# A minibinder against an AAA family ATPase, change by change

A phenylalanine just beyond an Asn-Asn-Gly loop was the landmark of this site, a patch made largely of strands on an AAA family ATPase from Bacillota. The sequence used may represent a single domain of that protein.

Target: MNRFSGKGLYILDEPEAALSPTRQLAMLSRIHELVQKDSQFIIATHSPIIMSYPNSTIYEINNGFNKVKYENTEHYQIMKGFMNNTEKMLNIIMGP

The starting minibinder, 82 residues long: DDKSVLKVINATEPEDDGDDGWNVEIKIVEDPDSNTIKIEVTARYGDHTVSIVGAIDPKKLSVSSIIRAIKKVLESLDLFKQ

Backbone model:
Amino acid sequence: MNRFSGKGLYILDEPEAALSPTRQLAMLSRIHELVQKDSQFIIATHSPIIMSYPNSTIYEINNGFNKVKYENTEHYQIMKGFMNNTEKMLNIIMGP
Amino acid sequence: DDKSVLKVINATEPEDDGDDGWNVEIKIVEDPDSNTIKIEVTARYGDHTVSIVGAIDPKKLSVSSIIRAIKKVLESLDLFKQ
């Protein structure tokens, strides 16, 4: 994994796939352990759990390439809105 | 069609004198006038610096293409070390 010697660089492509939310939280804990040991991560993810890791940069690809704060990501906004207002969201999506 | 985000997690402070460490910086510059997105991937190891700039067609912009660009920079740096 350390092709460049020393500090680890981890390139992960949707590592949350097939993981429960609980296991995604465990993955965050493991990521944090490695970051404390001066590792760097580059992660492609759909997971609001993985996206929530602090002190990191998020780039969102929507008609261009945008640096965004976690709370402004599409994933966070959609999931927050859906979880807080499920019936209302479903009525909008499916119509009367 | 599933859109991922790219999350970059760095160590909290710069490493200037770590001869064992790599630091990868990604700069993305949008040029809406030319409808071109340029990605500069810079890798540093000690005093060595390698940068590759790629222009990406917005229709082909994806997290996968960015990861591929990053891997190219790392491969170039590995060759530079030799």
């Amino acid at each position: 994994m350390n092709r460049f010697s020393g500090k680890g660089l981890y390139i992960l492509d949707e590592p949350e796939a097939a993981l429960s939310p609980t296991r995604q939280l465990a993955m965050l804990s493991r990521i944090h352990e490695l970051v404390q040991k001066d590792s760097q991560f580059i992660i492609a993810t759909h997971s609001p759990i993985i996206m929530s890791y602090p002190n990191s940069t998020i780039y969102e690809i929507n008609n261009g390439f945008n640096k965004v704060k976690y709370e402004n990501t599409e994933h966070y906004q959609i999931m927050k809105g859906f979880m807080n207002n499920t019936e209302k969201m479903l009525n909008i999506i499916m119509g009367p | 069609d599933d859109k991922s985000v790219l999350k970059v997690i760095n160590a909290t402070e710069p490493e200037d004198d770590g001869d064992d460490g790599w630091n990868v910086e990604i700069k993305i510059v949008e040029d809406p006038d030319s409808n071109t997105i340029k990605i500069e991937v810079t890798a540093r190891y000690g005093d060595h610096t390698v940068s590759i700039v790629g222009a990406i067609d917005p229709k082909k912009l994806s997290v996968s293409s960015i990861i591929r660009a990053i891997k190219k920079v790392l491969e170039s740096l590995d060759l530079f070390k030799q």

Every structure here was predicted, and every statement about binding was inferred from those models, with nothing measured. Each variant was made from the running best, initially the starting design, and compared with it.

## Ile67 to Leu

Binder Ile67, in the helix, became leucine. The starting design could not be placed reliably on the target, so its residues had no assignable partners. Predicted affinity stayed about level, and the change was not kept. Moving the branch point of this side chain left the pose unresolved.

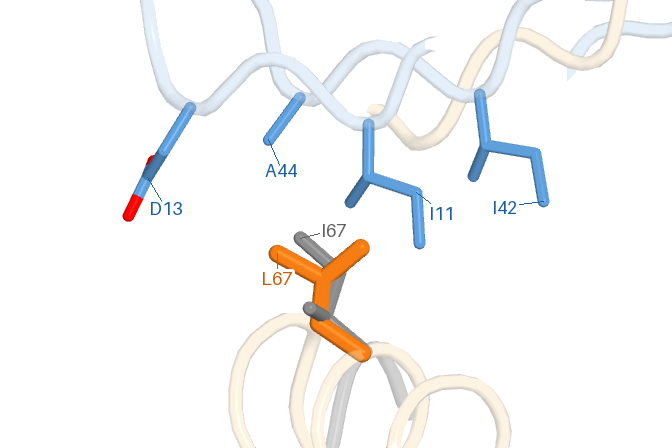
Binder Ile67 to Leu, with the old side chain gray, the new one orange, and target Ile11, Asp13, Ile42 and Ala44 blue. In every panel, a dashed line is a polar contact in that particular model; some don't hold up in repeat predictions, and the text doesn't count them.

## Trp22 to Phe and Ile28 to Val

Two hydrophobic residues on the binder's second strand, neither with known contacts, were trimmed together. The pair was computed to be neutral and was set aside. In this model Phe22 lay against target Leu9 and Val28 against target Phe65, reasonable nonpolar pairings that brought no net advantage.

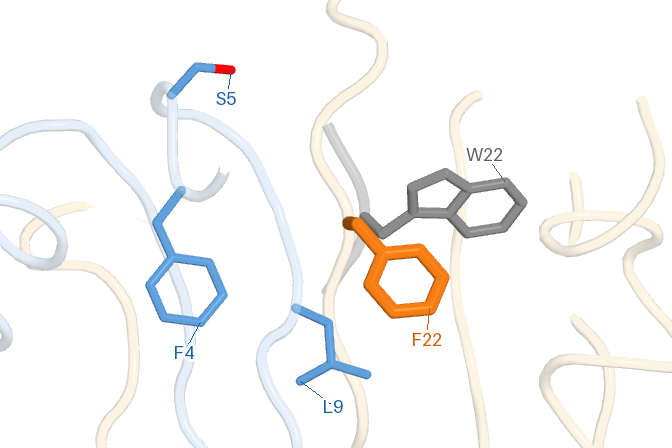
Binder Trp22 to Phe, with target Phe4, Ser5 and Leu9.

## Ile9 to Gly and Val24 to Leu

Ile9 in the binder's first strand lost its side chain, while Val24 in the second grew to leucine; neither had defined partners. Predicted affinity fell, and the starting design stayed. No dependable pose emerged. Glycine's low strand propensity may have contributed, but the two changes were not separated.

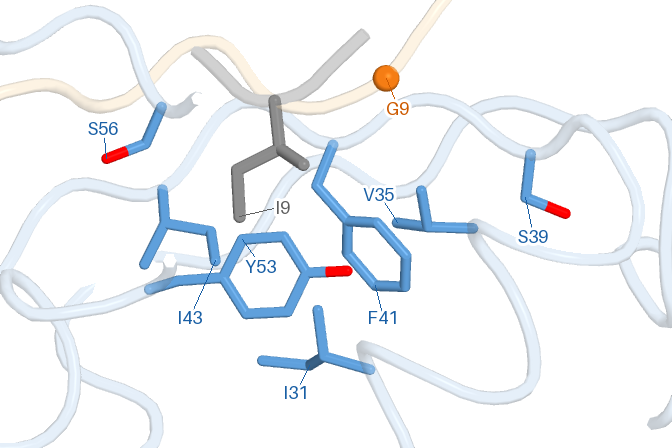
Binder Ile9 to Gly, with target residues including Val35, Phe41 and Tyr53.

## Leu74 to Ala and Asp78 to Glu

This variant shortened Leu74 and lengthened Asp78, both in the binder's helix and without assigned contacts. It made no appreciable difference to predicted binding and was dropped. Its placement was still too uncertain to interpret.

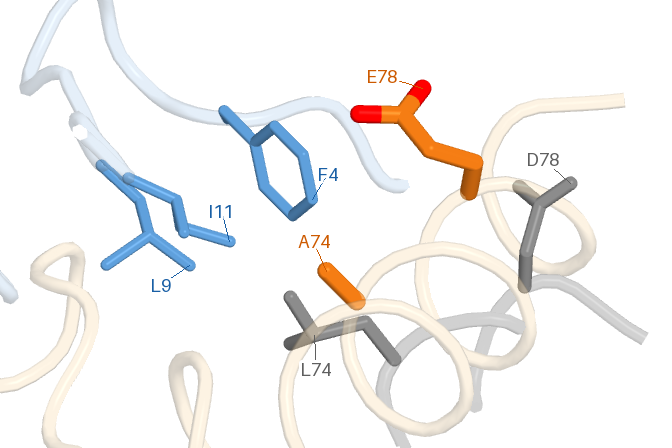
Binder Leu74 to Ala and Asp78 to Glu, with target Phe4, Leu9 and Ile11.

## Ser4 to Asp

A negative charge replaced the hydroxyl of binder Ser4, a first-strand residue with no established partner. The computed effect was negligible, so serine remained. The aspartate could not be assigned any contacts either.

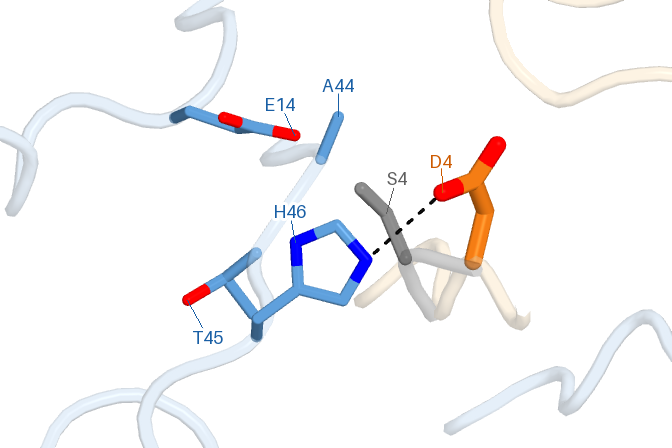
Binder Ser4 to Asp, with target Glu14, Ala44, Thr45 and His46.

## Lys7 to Trp

Binder Lys7, also in the first strand and with unknown partners, was exchanged for tryptophan. The change was predicted to impair binding and was discarded. Trading a flexible cation for a large ring gave no reliable pose, so contacts could not explain the loss.

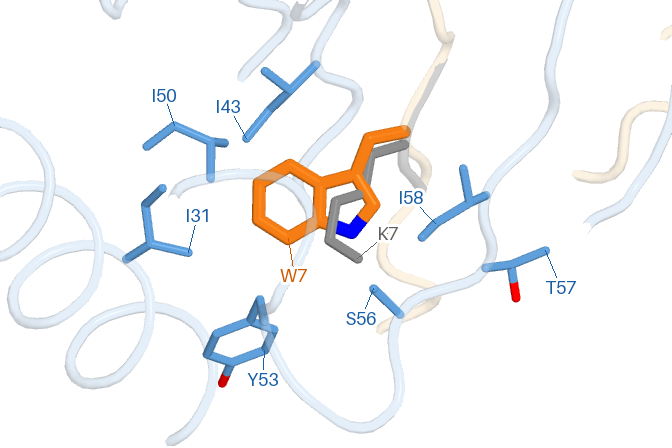
Binder Lys7 to Trp, with target residues including Ile43, Ile50, Tyr53 and Ile58.

## Leu6 to Tyr

The neighboring binder residue, Leu6, likewise unplaced, became tyrosine. This was computed to be unfavorable, and leucine was retained. The larger, more polar ring may have been hard to accommodate, although the model was too uncertain to show it.

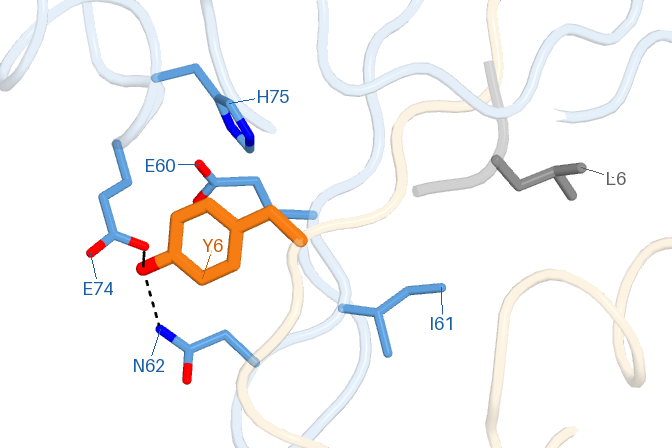
Binder Leu6 to Tyr, with the old binder laid onto the new pose and target Glu60, Ile61, Asn62, Glu74 and His75 drawn.

## Lys7 to Val and Asp20 to Asn

Binder Lys7 became valine, and loop residue Asp20 became asparagine; neither had defined contacts beforehand. Predicted affinity rose, and this variant became the running best.

The binder now had a defined pose. Val7 hydrogen-bonded through its main chain to that of target Ile43 and rested against target Met51, whereas Asn20 only grazed target Lys7. Valine is compact, hydrophobic and well suited to strands, so it plausibly helped the first strand pair with the target. A contribution from Asn20 could not be excluded.

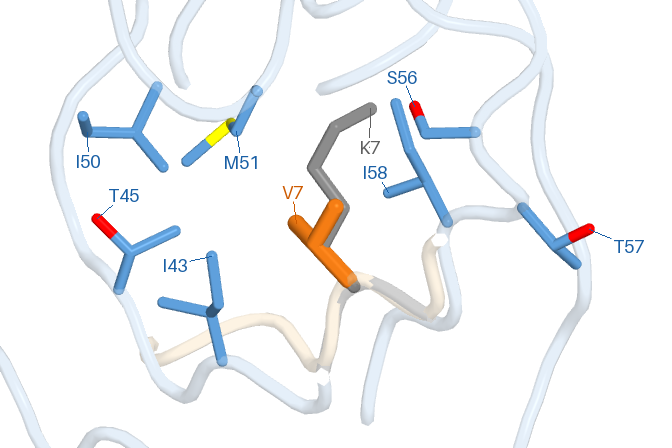
Binder Lys7 to Val, with target residues including Ile43, Met51 and Ile58.

## Ser4 to Gly

In the running best, binder Ser4 hydrogen-bonded to target Glu14 and His46. Replacing it with glycine was predicted to improve binding, and the change was carried forward.

Gly4 formed a main-chain hydrogen bond with the backbone of target Ile61. Binder Lys3 exchanged its bond to target His75 for contact with target Asn62, and binder Val5 left target Ile58 and Glu60. Binder Leu6 and Ile28 gained packing against target Ala44 and Tyr59, respectively. Glycine's conformational freedom probably let the start of the strand reseat itself, an option the earlier aspartate would not have offered.

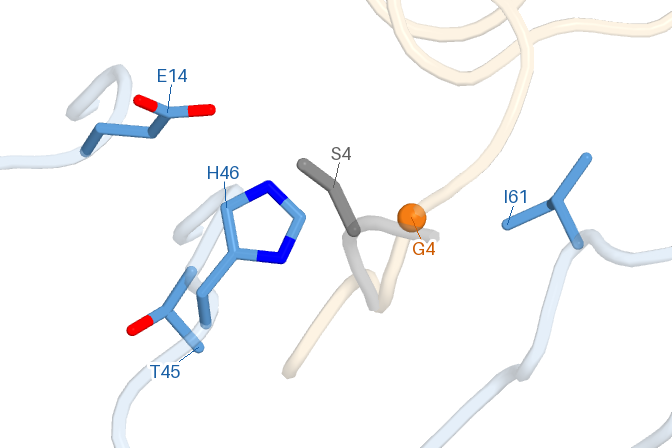
Binder Ser4 to Gly, with target Glu14, Thr45, His46 and Ile61.

## Lys3 to Glu

Binder Lys3, a loop residue lying against target Asn62, had its charge reversed. Predicted affinity hardly moved, and lysine stayed. Glu3 met the same uncharged asparagine, which suggested that the contact was indifferent to the sign of the charge.

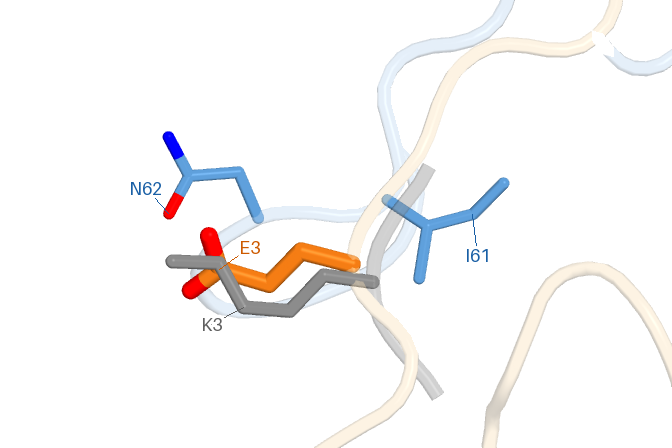
Binder Lys3 to Glu, with target Ile61 and Asn62.

## Glu13 to Asp and Asp78 to Asn

Binder Glu13, in a loop that brushed target Asp38, was shortened, and helix residue Asp78, which had no persistent target contact, was neutralized. The result was computed to be about equivalent and was not adopted. Binder Asp13 and Asp16 both came near the like charge of target Asp38, while Asn78 remained off the interface. Any repulsion seemed mild, perhaps because the loop was solvated.

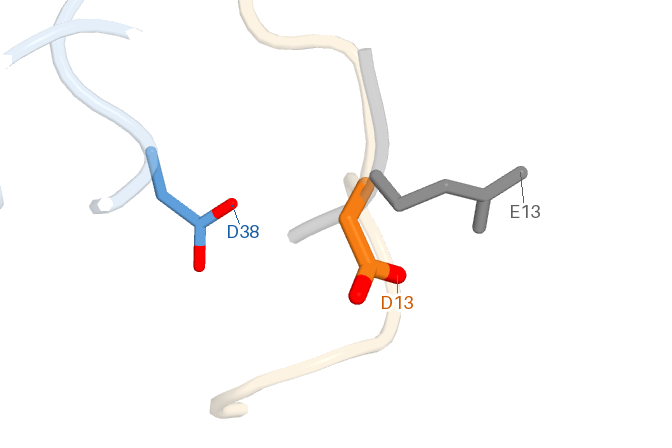
Binder Glu13 to Asp, with target Asp38.

## Glu13 to Ser

The same binder glutamate, at the fringe of target Asp38, was changed to serine. Predicted binding was essentially unaltered, leaving the running best as it was. Ser13 made only glancing contact with that aspartate, so there had apparently been little repulsion to relieve.

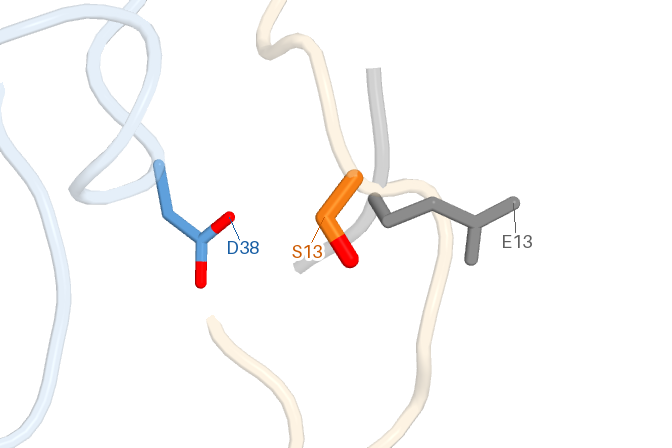
Binder Glu13 to Ser, with target Asp38.

## Ile28 to Pro

Proline replaced Ile28 in the binder's second strand. The isoleucine had touched target Tyr59 and Phe65, with a hydrogen bond from its backbone to the tyrosine. The change was computed to be favorable and was kept.

Pro28 retained both aromatic contacts without the hydrogen bond. Binder Ile26 now bonded to target Tyr59 through its backbone and shifted from target Ile42 to Phe65, while binder Val24 took over at target Ile42. Contacts of binder Leu61 with target Gly64 and binder Ile66 with target Ile61 disappeared. Proline often disrupts strands, but its ring sits well against aromatics, and here it may have stabilized a better-fitting arrangement.

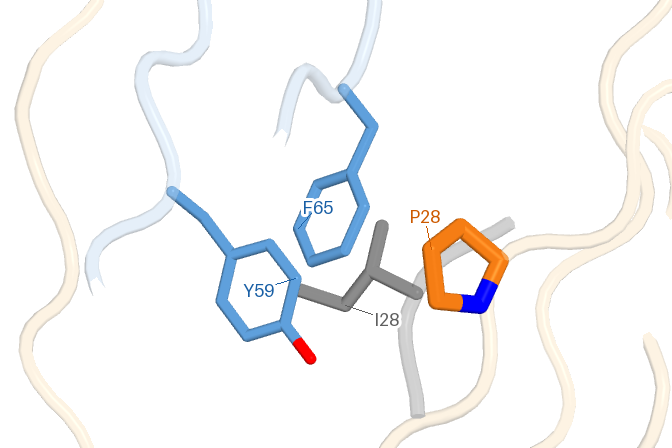
Binder Ile28 to Pro, with the old binder laid onto the new pose and target Tyr59 and Phe65 drawn.

## Ile66 to Thr

Binder Ile66, which reached from the helix to target Phe65, became threonine. Predicted affinity fell, so isoleucine stayed.

Thr66 touched target Ile61 as well as Phe65. Binder Leu61 slid from target Phe65 to Gly64, binder Val63 lost target Ile61, and binder Lys71 gained target Ile11. The likely cost was a hydroxyl among nonpolar neighbors, with less hydrophobic surface to bury.

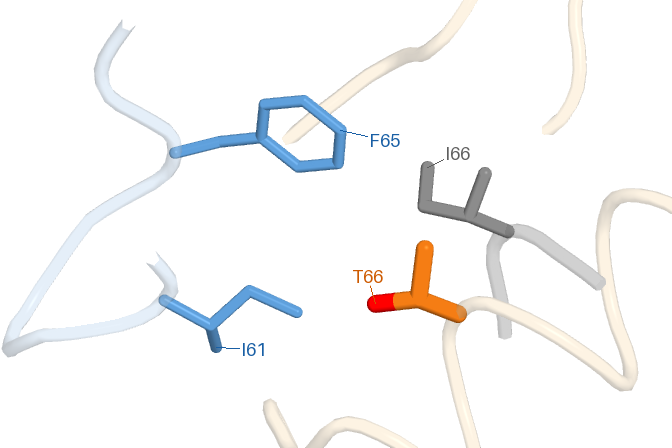
Binder Ile66 to Thr, with target Ile61 and Phe65.

## Val7 to Phe

Binder Val7, bonded to the backbone of target Ile43 and touching target Met51, was enlarged to phenylalanine. This was predicted to impair binding severely and was rejected.

Phe7 kept the backbone bond and reached target Ile43, Ile50, Met51, Tyr53, Ser56 and Ile58. Binder Leu61 gained target Gly64, but binder Leu6 lost target Ala44 and binder Pro28 lost target Tyr59. The ring's many neighbors probably reflected crowding, consistent with the earlier tryptophan result at this position.

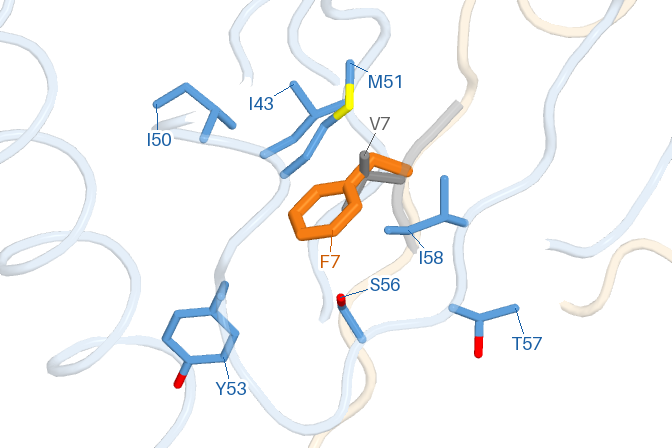
Binder Val7 to Phe, with target residues including Ile43, Ile50, Met51 and Tyr53.

## Ile9 to Asp

Aspartate replaced binder Ile9, which had nestled among target Val35, Phe41 and Tyr53 and paired with the backbone of that phenylalanine. Predicted affinity fell steeply, and the change was discarded. The binder no longer had a trustworthy pose. A carboxylate is expensive to bury in a hydrophobic pocket and is a poor strand former, so it plausibly undid both packing and pairing.

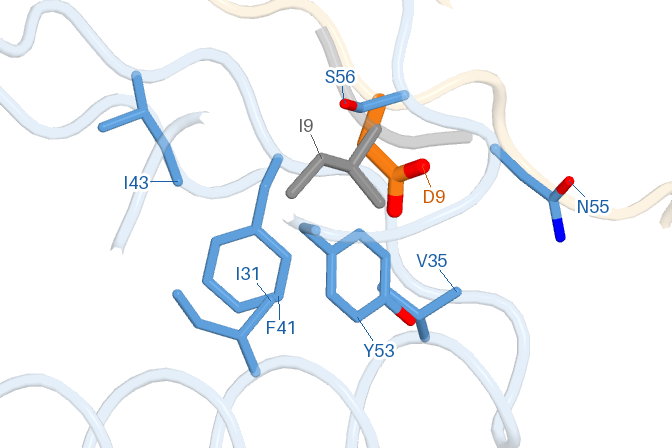
Binder Ile9 to Asp, with target residues including Val35, Phe41 and Tyr53.

## Leu6 to Ile and Ile67 to Phe

Binder Leu6 became isoleucine, and binder Ile67 became phenylalanine. The former had contacted target Ile42 and Ala44 and paired with the backbone of target Tyr59; the latter had touched target Ile11. Together the changes were predicted to improve binding, and both entered the running best.

Ile6 preserved the backbone bond and now leaned on target Ile61, which binder Val63 released. Phe67 spread across target Ile11, Leu12, Asp13 and Ala44. A branched strand-favoring residue at position 6 and a broader hydrophobic face at 67 were both plausible gains, but neither was tested alone.

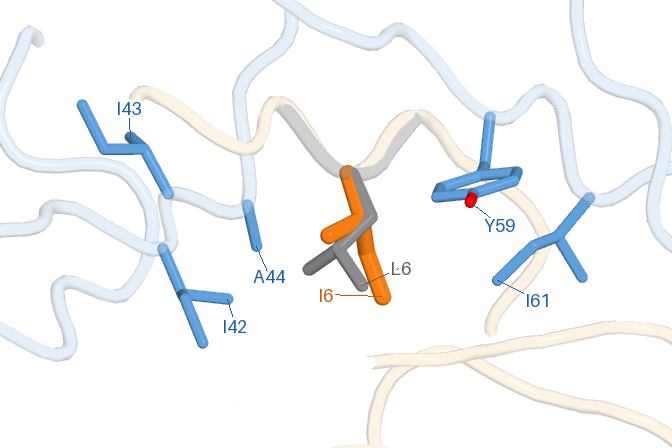
Binder Leu6 to Ile, with target Ile42, Ile43, Ala44, Tyr59 and Ile61.

## Glu13 to Arg and Phe67 to Ser

Binder Glu13, which skimmed target Val35, Gln36 and Asp38, became arginine. Binder Phe67, which covered target Ile11, Leu12, Asp13 and Ala44, became serine. The combination was computed to be strongly unfavorable and was dropped.

Arg13 formed a salt bridge with target Asp38, but Ser67 scarcely reached the patch the ring had covered. Binder Lys3, Pro58 and Leu61 lost their respective interactions with target Asn62, Gly64 and Phe65. Binder Asp2 approached the like-charged target Glu14, and binder Val5 regained target Ile58 and Glu60. Lost hydrophobic burial seemed the likelier cause, since position 13 had tolerated other changes, though arginine was never isolated.

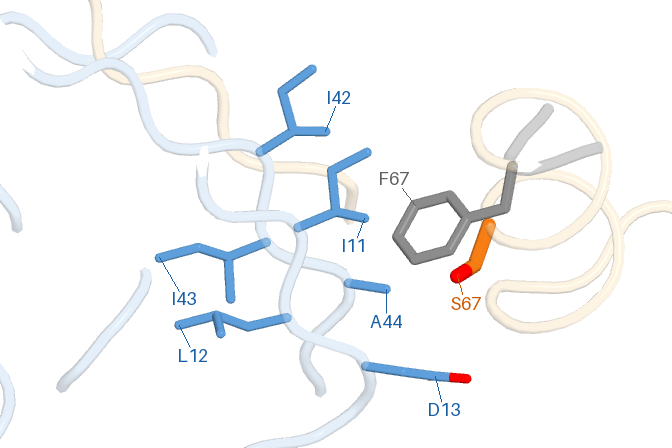
Binder Phe67 to Ser, with target residues including Ile11, Leu12, Asp13 and Ala44.

## Gly21 to Ile, Val50 to Ala and Pro58 to Leu

Of these three binder residues, loop Gly21 and fourth-strand Val50 had no lasting target contact, while loop Pro58 shared a main-chain hydrogen bond with target Gly64. With all three changed, predicted affinity rose, and the variant became the running best.

Ile21 lay against target Lys7 and Asp38, and Ala50 stayed off the interface. Leu58 only brushed target Gly64, which binder Leu61 now contacted, and binder Pro28 lost target Tyr59. Extra surface buried by Ile21 was the most visible explanation, but the credit could not be divided among the three.

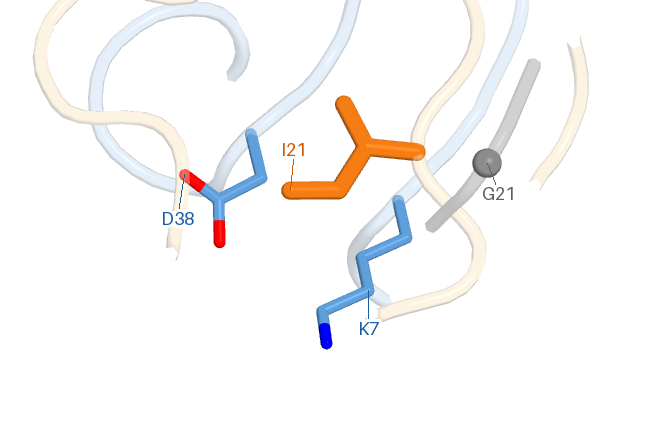
Binder Gly21 to Ile, with target Lys7 and Asp38.

## The resulting design

That variant was the best overall, with a confidently modelled interface and predicted binding far better than the start. It carried Ser4 to Gly, Leu6 to Ile, Lys7 to Val, Asp20 to Asn, Gly21 to Ile, Ile28 to Pro, Val50 to Ala, Pro58 to Leu and Ile67 to Phe.

Final sequence: DDKGVIVVINATEPEDDGDNIWNVEIKPVEDPDSNTIKIEVTARYGDHTASIVGAIDLKKLSVSSIFRAIKKVLESLDLFKQ

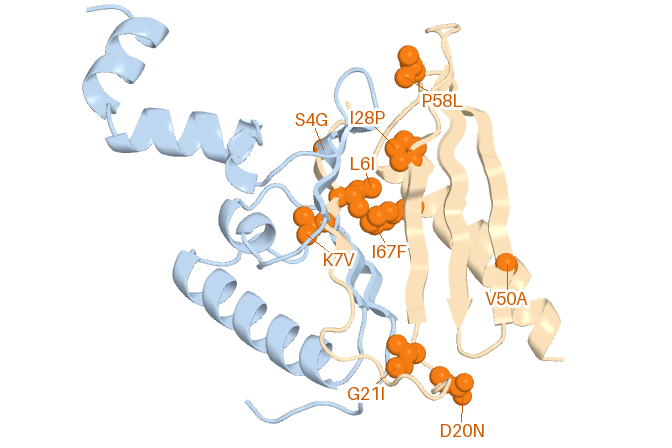
The whole final complex, with the target pale blue, the binder pale orange, and side chains that differ from the start as orange spheres.

## What this target wanted from a binder

Above all, the predictions favored a first strand that paired with target backbone on both sides. Binder Gly4, Ile6 and Val8 bonded to target Ile61, Tyr59 and Thr57, while binder Val5, Val7 and Ile9 bonded to target Thr45, Ile43 and Phe41. The preferred strand began with glycine and continued with compact, branched hydrophobic residues, notably valine at 7 and isoleucine at 9.

Around it, the models favored nonpolar cover. Binder Ile26, Pro28, Ile39, Leu61 and Ile66 gathered around target Phe65. From the helix, binder Phe67 covered the target's Ile11 and Ala44 patch and binder Ile70 met target Ile42, while binder Trp22, Val24 and Leu74 shared target Leu9. At the rim, binder Ile21 and a salt bridge from binder Asp19 engaged target Lys7.

The predictions argued against aromatic bulk at binder positions 6 and 7, an acid at 9 and a polar side chain at 66. Less directly, they also disfavored glycine at 9 and serine at 67. Reversing the charge at 3 or removing it at 13 offered little, and neither an added salt bridge nor a longer set of contacts guaranteed higher predicted affinity.